The binder covered a mostly helical face of the RsbT co-antagonist protein RsbRD N-terminal domain-containing protein from an Alphaproteobacteria bacterium. On this surface, methionine, phenylalanine and leucine side chains lay among charged groups, including a neighbouring glutamate and aspartate. All structures and effects on binding described here were computed, and none was measured.

Target sequence: MSKKEKYGYRETFPRFYRADFELQQKVGTGALDADSVAKAQQYLDSVSVDVAPQIREMLTAMQTAMAEARKLSYDREEFLPAISKPLMDIKSISGMFHEMMVCRVAAFVLTFIEDVRKLDIDVLDILDAFVRVARTLLDMKIRDETNEHGQSFLAEIRAACKRYYDKQAAAKGG

Starting binder sequence: MRRAPRTEEEREAIRALLERFAEYFKKDREELQEKLKRIEESGGAGSSRYPFIRRRLDHLQDLFRNFMAVVALLL

Predicted structure:
Amino acid sequence: MSKKEKYGYRETFPRFYRADFELQQKVGTGALDADSVAKAQQYLDSVSVDVAPQIREMLTAMQTAMAEARKLSYDREEFLPAISKPLMDIKSISGMFHEMMVCRVAAFVLTFIEDVRKLDIDVLDILDAFVRVARTLLDMKIRDETNEHGQSFLAEIRAACKRYYDKQAAAKGG
Amino acid sequence: MRRAPRTEEEREAIRALLERFAEYFKKDREELQEKLKRIEESGGAGSSRYPFIRRRLDHLQDLFRNFMAVVALLL
Repeated sequence: MSKKEKYGYRETFPRFYRADFELQQKVGTGALDADSVAKAQQYLDSVSVDVAPQIREMLTAMQTAMAEARKLSYDREEFLPAISKPLMDIKSISGMFHEMMVCRVAAFVLTFIEDVRKLDIDVLDILDAFVRVARTLLDMKIRDETNEHGQSFLAEIRAACKRYYDKQAAAKGG
Repeated sequence: MRRAPRTEEEREAIRALLERFAEYFKKDREELQEKLKRIEESGGAGSSRYPFIRRRLDHLQDLFRNFMAVVALLL
């Protein structure tokens, strides 16, 4: 549904059947064999299931919402949902398709947003940093969450969030 | 143009992927449900965090439903 009008009248989601959910339930109750999971991942990699283009579209949607917030009043109730939806998409899609470094950074930023009470310029700057980091991770093909460069990017985001919290605490104390 | 039939190896790989997707969604759903439960038990259901985490949970369920249905069609 979300992509139908963007690509004309082309259908993006086929209709679903009840039998599909019965298969889904059966699959989800079994224990996963690590070797079988690794083999399935290798097979999907060989058929080129690459979600980077979709994640880049979601990053662009996020940037668009942030640009609107900068132009207009920073009404949290109006703009935060529009920013957070593409971010939620990124976290979920990346985790499902093994873009694990992006997934970890997105998860951290989502947790940061949970605690934000006001959508100000500092929060938008942190979200801009996330978008740049996520694009860089995709461009460098950093998928593994243990990658040292990926971890360094995450540390930069964490440091920016800490500076934000320290600034908020100082304002309350002063 | 005629689509090539799937091999049994390909079908087994897709089934294993479905198990991985289900495991991922179950774990993430449980984490969000636990967050909501803790907020409810603390009396904080009126905070701005609660509807945001609820929205994350709803989003996750819709995404899971759509992906599992699409992947099932690939079998």

The 75-residue minibinder lay against this face with two helices. From the first, Phe21, Tyr24 and Phe25 gathered around the target's Met96, while Asp28 and Lys35 formed salt bridges with its Lys91 and Glu114, respectively. From the second, Phe52 rested on the target's Leu110 and Ile113, and Arg49 paired with its Glu114 and Asp115. Every mutation below was in the binder, and each mutant was compared with its parent, the best design up to that point.

## Mutant 1

Lys35Gln with Leu63Phe ranked far lower than the starting design. In the parent, Lys35 paired with the target's Glu114 and Leu63 lay against its Ser92. The mutant could not be placed reliably on the target, so its contacts were unknown. Glutamine lacks the charge for a salt bridge, and phenylalanine may have crowded the serine, but either change could have been responsible.

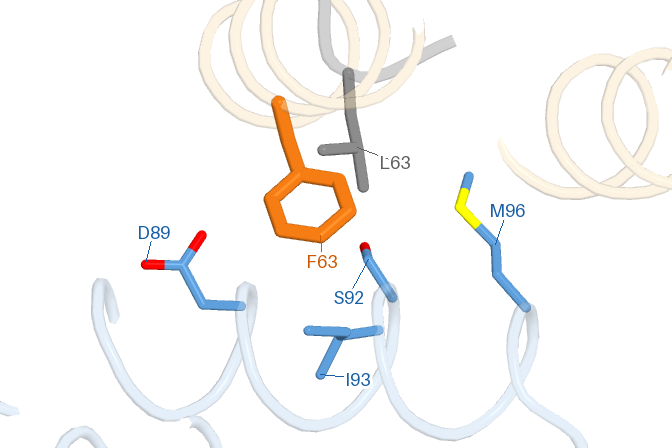
Leu63Phe near the target's Asp89, Ser92, Ile93 and Met96, with the old side chain in gray, the new one in orange and target residues in blue. Dashes in these pictures mark polar contacts in a single prediction; the discussion ignores those that don't recur across predictions.

## Mutant 2

Predicted binding was far stronger with Arg56His and Phe67Leu. Arg56 had touched the target's Met88 and Leu110 and paired with its Glu114, whereas histidine kept only Met88. Leu67 met the target's Met96 and Phe97, as phenylalanine had. The binder shifted, its Phe52 gaining the target's Leu80 and Met88, and its Arg20 a hydrogen bond to the target's Gln41. The smaller side chains may have let the helices settle better, outweighing the lost salt bridge. Both mutations were carried forward.

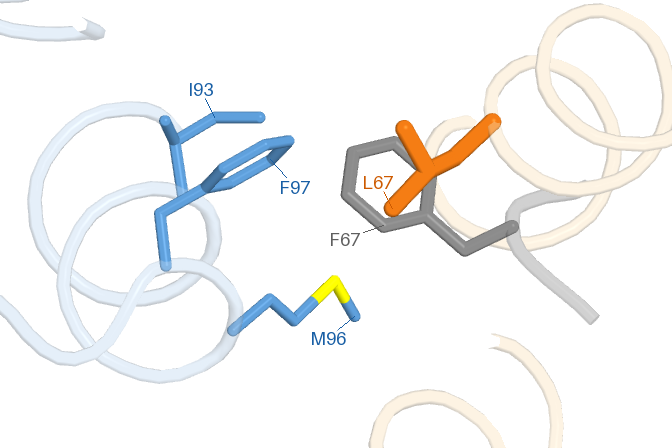
Phe67Leu beside the target's Ile93, Met96 and Phe97.

## Mutant 3

Lys35Glu and His56Val together ranked far below the parent. Lys35 had been paired with the target's Glu114, and His56 had rested on its Met88. No dependable bound arrangement emerged for the mutant. A glutamate facing Glu114 would be expected to repel it, while valine is short and branched close to the backbone, which suits a helix poorly. Both were plausible causes.

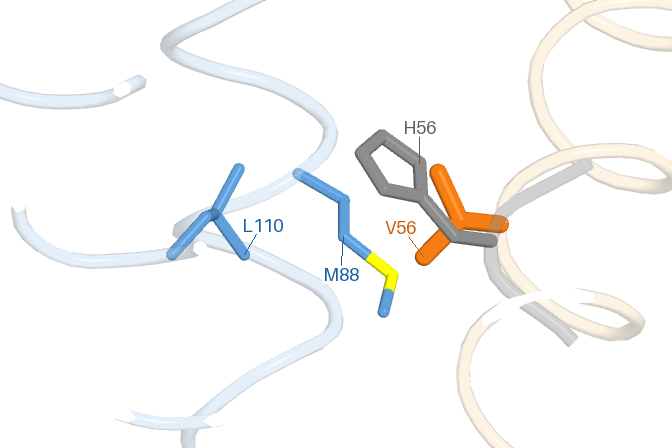
His56Val near the target's Met88 and Leu110, with the mutant laid onto the parent's pose.

## Mutant 4

With Arg20Tyr and Arg49Phe, predicted binding became much weaker. Arg20 had hydrogen-bonded to the target's Gln41, and Arg49 had bridged to its Glu114 and Asp115. The mutant's position on the target was uncertain. Phenylalanine cannot balance an acidic patch, and a rigid tyrosine may have fitted poorly where a flexible polar chain had been.

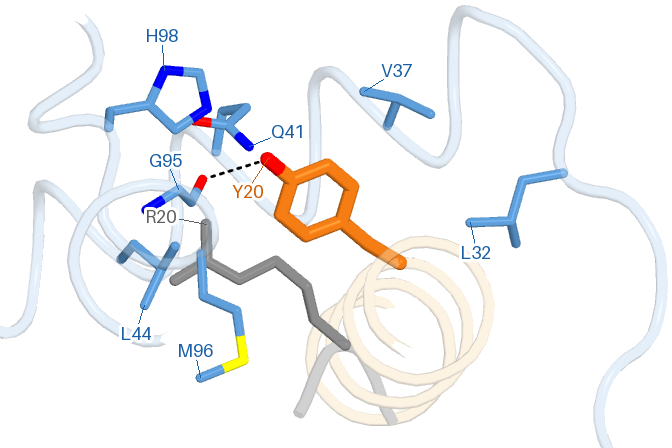
Arg20Tyr among target residues including Gln41, Leu44, Met96 and His98.

## Mutant 5

The pair Glu19Arg and Phe21Ile ranked higher. Glu19 had made no consistent contact, but arginine reached the target's Leu32, probably using the hydrocarbon part of its long side chain. Ile21 kept the target's Met96 and gave up its Phe97. As the binder moved, Leu67 traded the target's Met96 for its Phe13, and Arg20 lost its bond to the target's Gln41. The gain could have come from the new reach or from repacking around the smaller isoleucine. This mutant became the parent.

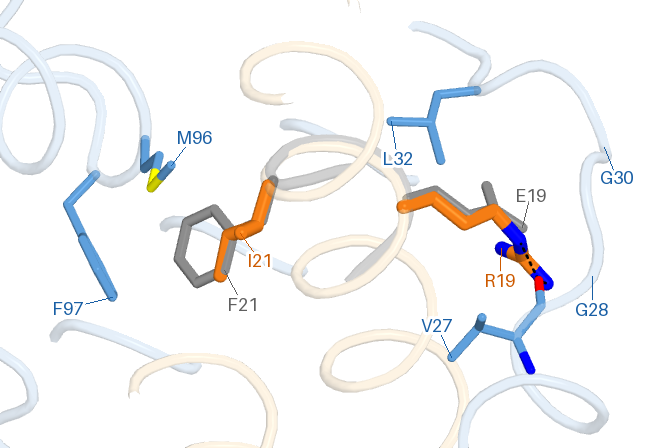
Glu19Arg and Phe21Ile near the target's Val27, Leu32, Met96 and Phe97, with the old binder laid onto the new pose.

## Mutant 6

His56Ile with Leu73Asn gave far weaker predicted binding. Isoleucine kept histidine's contact with the target's Met88 and added its Leu110, while position 73 stayed off the interface. However, the binder shifted. Although Leu60 and Leu67 found new packing, Tyr24 lost a hydrogen bond to the target's Lys91, Arg49 its salt bridge to the target's Glu114, and Phe52 its contact with the target's Met88. Like valine earlier, isoleucine branches near the backbone and may have disturbed the fit, though neither was tested alone.

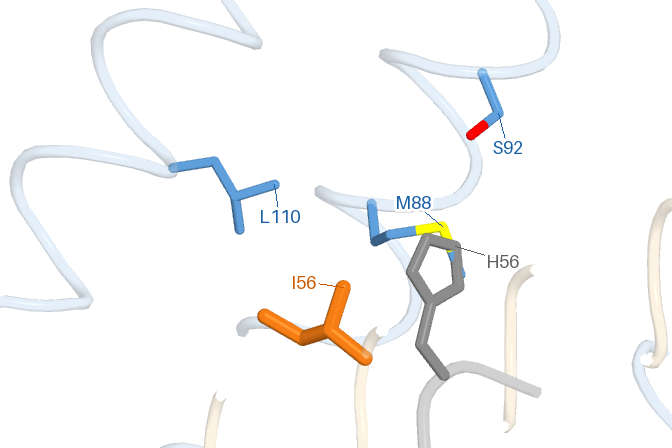
His56Ile beside the target's Met88, Ser92 and Leu110.

## Mutant 7

Ile14Phe and Ala69Glu left the ranking essentially unchanged, and the parent was retained. Ile14 had touched the target's Tyr43, but phenylalanine found no lasting partner in the shifted pose. Position 69 made no regular contact before or after. The Tyr43 contact therefore seemed dispensable.

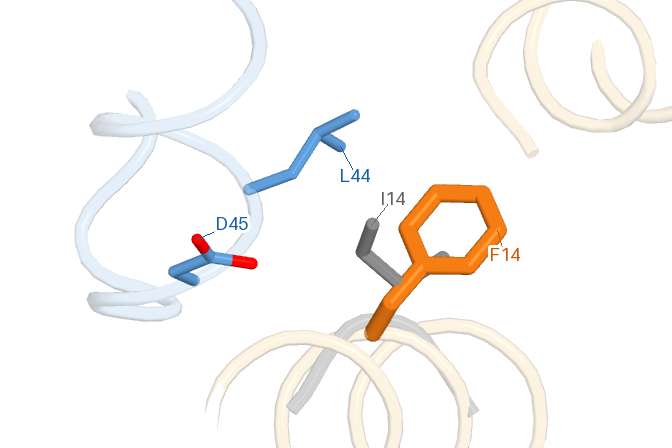
Ile14Phe near the target's Leu44 and Asp45, with the old binder laid onto the new pose.

## Mutant 8

The mutant carrying Ala13Glu and Arg55Gln ranked lower. Ala13 had lain against the target's Tyr43, and Arg55 had touched its Pro81 and hydrogen-bonded to its Ser84. Neither replacement held a contact. The binder moved, picking up the target's Arg117, Leu110 and Leu44 elsewhere, but Phe52 lost the target's Leu80 and Leu67 its Phe13. The new contacts apparently did not make up for the old.

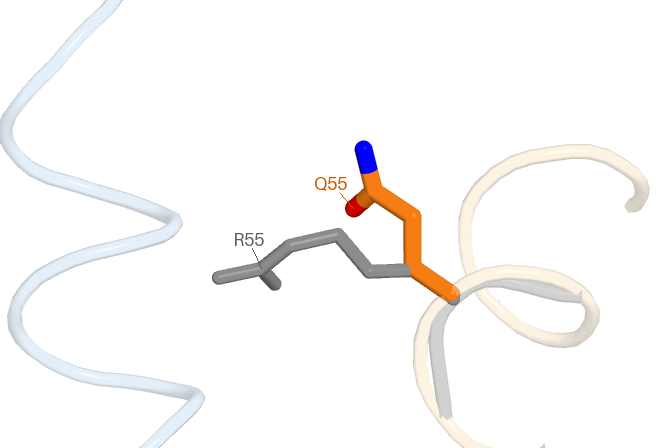
Arg55Gln, with the old binder laid onto the new pose and no target residue close enough to draw.

## Mutant 9

Leu17Met combined with Lys35Tyr fell far below the parent. Methionine preserved leucine's contact with the target's Leu44, but tyrosine lost both the packing and the salt bridge that lysine had made with its Glu114. In the altered pose, Phe25 gained the target's Met96 and Leu67 lost its Phe13. Glutamine, glutamate and now tyrosine at position 35 had each accompanied a large drop, suggesting that the positive charge mattered, although each came with another mutation.

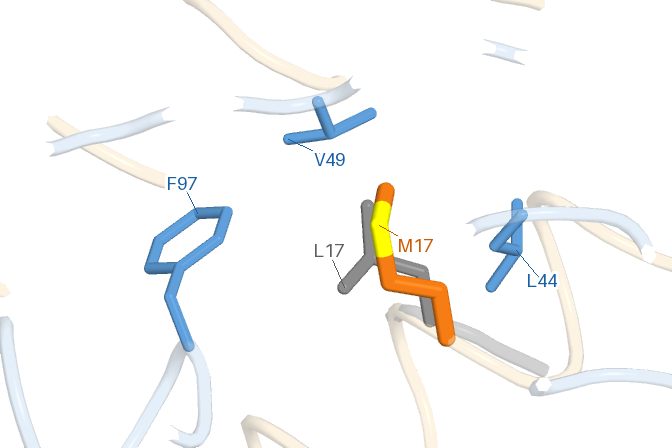
Leu17Met near the target's Leu44, Val49 and Phe97, with the old binder laid onto the new pose.

## Mutant 10

Predicted binding weakened with Ile21Met and Leu67Phe. Methionine added the target's Phe97 to the Met96 contact that isoleucine had made. Phenylalanine at 67 kept the target's Phe97 but lost its Phe13, and the shift drew Arg20 off its packing against the target's His98. Together with mutants 2 and 5, this suggested that compact aliphatic side chains suited this hydrophobic patch better than longer or aromatic ones.

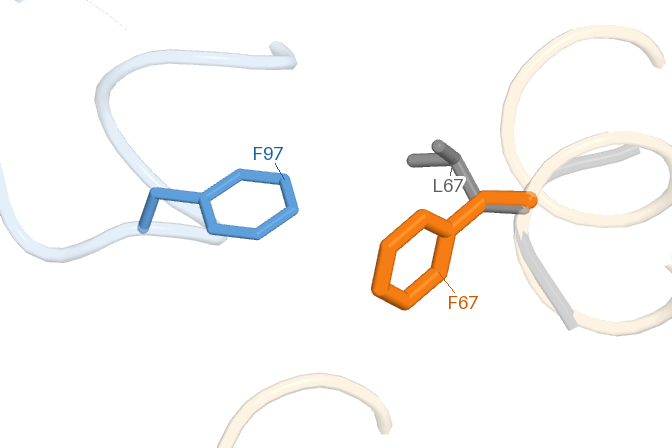
Leu67Phe beside the target's Phe97, with the old binder laid onto the new pose.

## Mutant 11

Arg20Gln and His59Thr made predicted binding stronger. Glutamine kept arginine's packing and hydrogen bond with the target's His98 and added a hydrogen bond to the backbone of its Met96. Threonine retained histidine's contact with the target's Lys85 and also met its Met88. With the shift, Lys35 stopped packing against the target's Glu114 but kept the salt bridge. A shorter amide seemed well matched to the nearby backbone, though threonine could equally have contributed. Both mutations passed into the next parent.

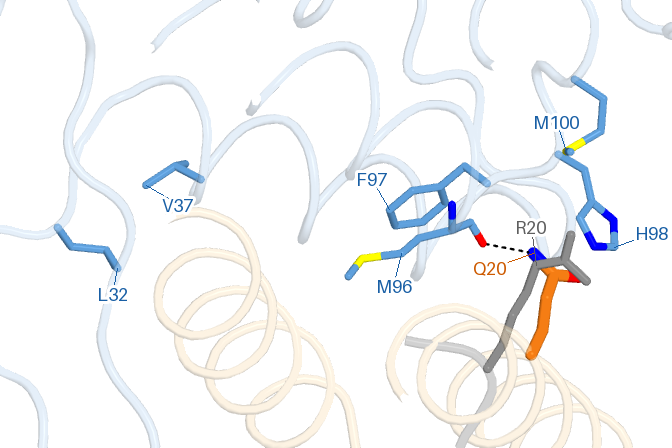
Arg20Gln among target residues including Met96, Phe97 and His98.

## Mutant 12

Leu32Ser with Gln61Leu ranked much lower. Neither binder position held a consistent target contact before or after, so direct contacts did not explain the result. The binder did move, bringing Arg49 close to the like charge of the target's Arg117 and taking Ile21 off the target's Phe97, which it had touched in this parent. Removing a leucine may have changed how the binder's own helices packed.

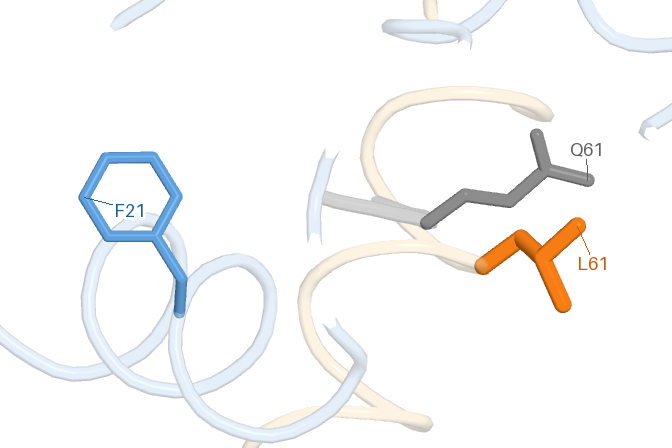
Gln61Leu near the target's Phe21.

## Mutant 13

Far weaker predicted binding followed Lys27Pro and Arg55Lys. Arg55 had only grazed the target's Tyr7 and Met88 in this parent, whereas lysine lay against its Lys85 and Met88. Position 27 was off the interface throughout, but proline breaks a helix's backbone hydrogen bonding and may have distorted the stretch bearing the binder's Tyr24 and Asp28. Arg49 again approached the target's Arg117, and Leu17 lost the target's Phe97.

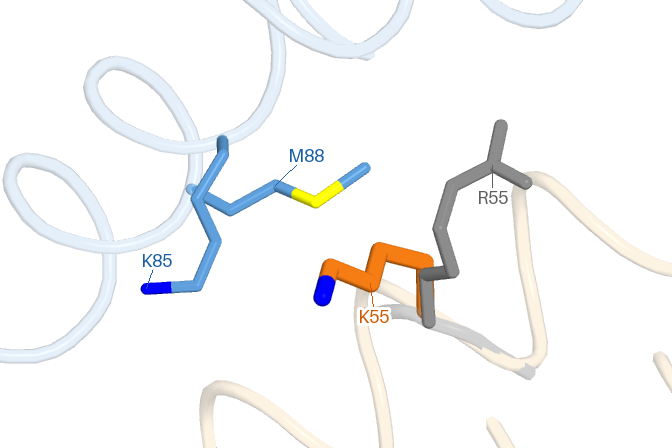
Arg55Lys beside the target's Lys85 and Met88, with the old binder laid onto the new pose.

## Mutant 14

Arg6Leu and Leu63Asn ranked about level with the parent, which was kept. Leucine at loop position 6 reached the target's Gln41, where arginine had had no regular partner. Leu63 had rested on the target's Ser92 and Ile93; asparagine kept Ile93 and hydrogen-bonded to its Asp89 and Ser92. Lys35 also regained its packing on the target's Glu114. The new hydrogen bonds may only have repaid the cost of removing water from a polar side chain.

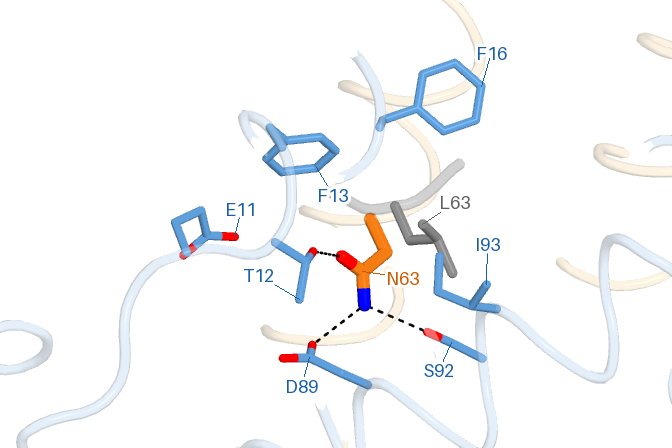
Leu63Asn among target residues including Phe13, Asp89, Ser92 and Ile93.

## Mutant 15

Ala22Thr with Asp58Asn made no appreciable difference to predicted binding, and neither was adopted. Position 22 had no stable contact in either form, and asparagine lost only the faint contact between Asp58 and the target's Tyr7. The pose shifted, but these peripheral positions appeared tolerant of mild changes.

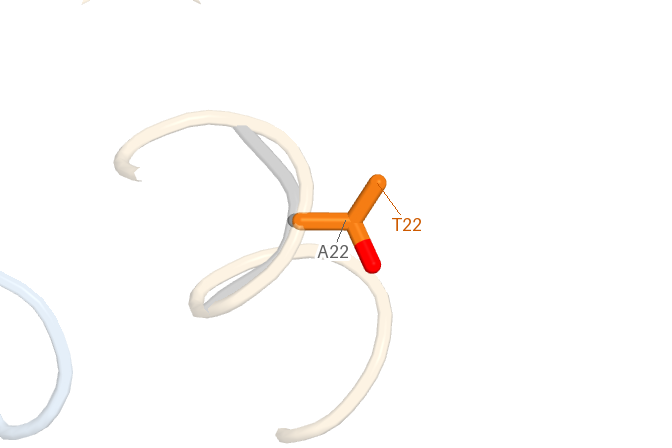
Ala22Thr, with the old binder laid onto the new pose and no target residue close enough to draw.

## What the predictions favored

Mutant 11 was the best design overall, ranking far higher than the start, with a confidently predicted interface. It carried Glu19Arg, Arg20Gln, Phe21Ile, Arg56His, His59Thr and Phe67Leu.

Final binder sequence: MRRAPRTEEEREAIRALLRQIAEYFKKDREELQEKLKRIEESGGAGSSRYPFIRRHLDTLQDLFRNLMAVVALLL

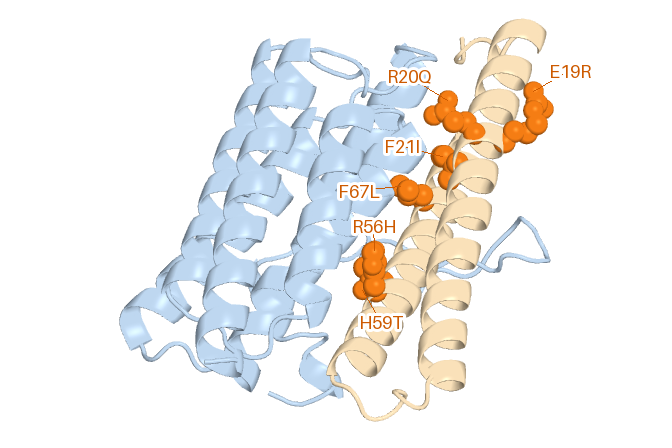
The final complex, with the target in pale blue, the binder in pale orange and side chains that differ from the start as orange spheres.

The predictions favored hydrophobic cover for the target's Met96 and Phe97, supplied by the binder's Leu17, Ile21, Tyr24 and Phe64, with Gln20 hydrogen-bonding to the adjoining backbone and His98. Leucine was preferred to phenylalanine at binder position 67, although it was not among the final contacts. Around the target's Met88, they favored an aromatic Phe52 that also reached the target's Leu110 and Ile113, with the modestly sized His56 and Thr59 alongside. Binder position 63 accepted leucine or asparagine against the target's Ser92 and Ile93.

Charges were best matched, with the binder's Lys35 and Arg49 facing the target's Glu114 and Asp115 patch, and its Asp28 facing the target's Lys91. Because mutations came in pairs, individual effects remained inferences. With that caution, the predictions argued against removing the positive charge at 35 or 49, placing valine or isoleucine at 56, putting proline in the first helix, and making changes that pushed Arg49 toward the target's Arg117.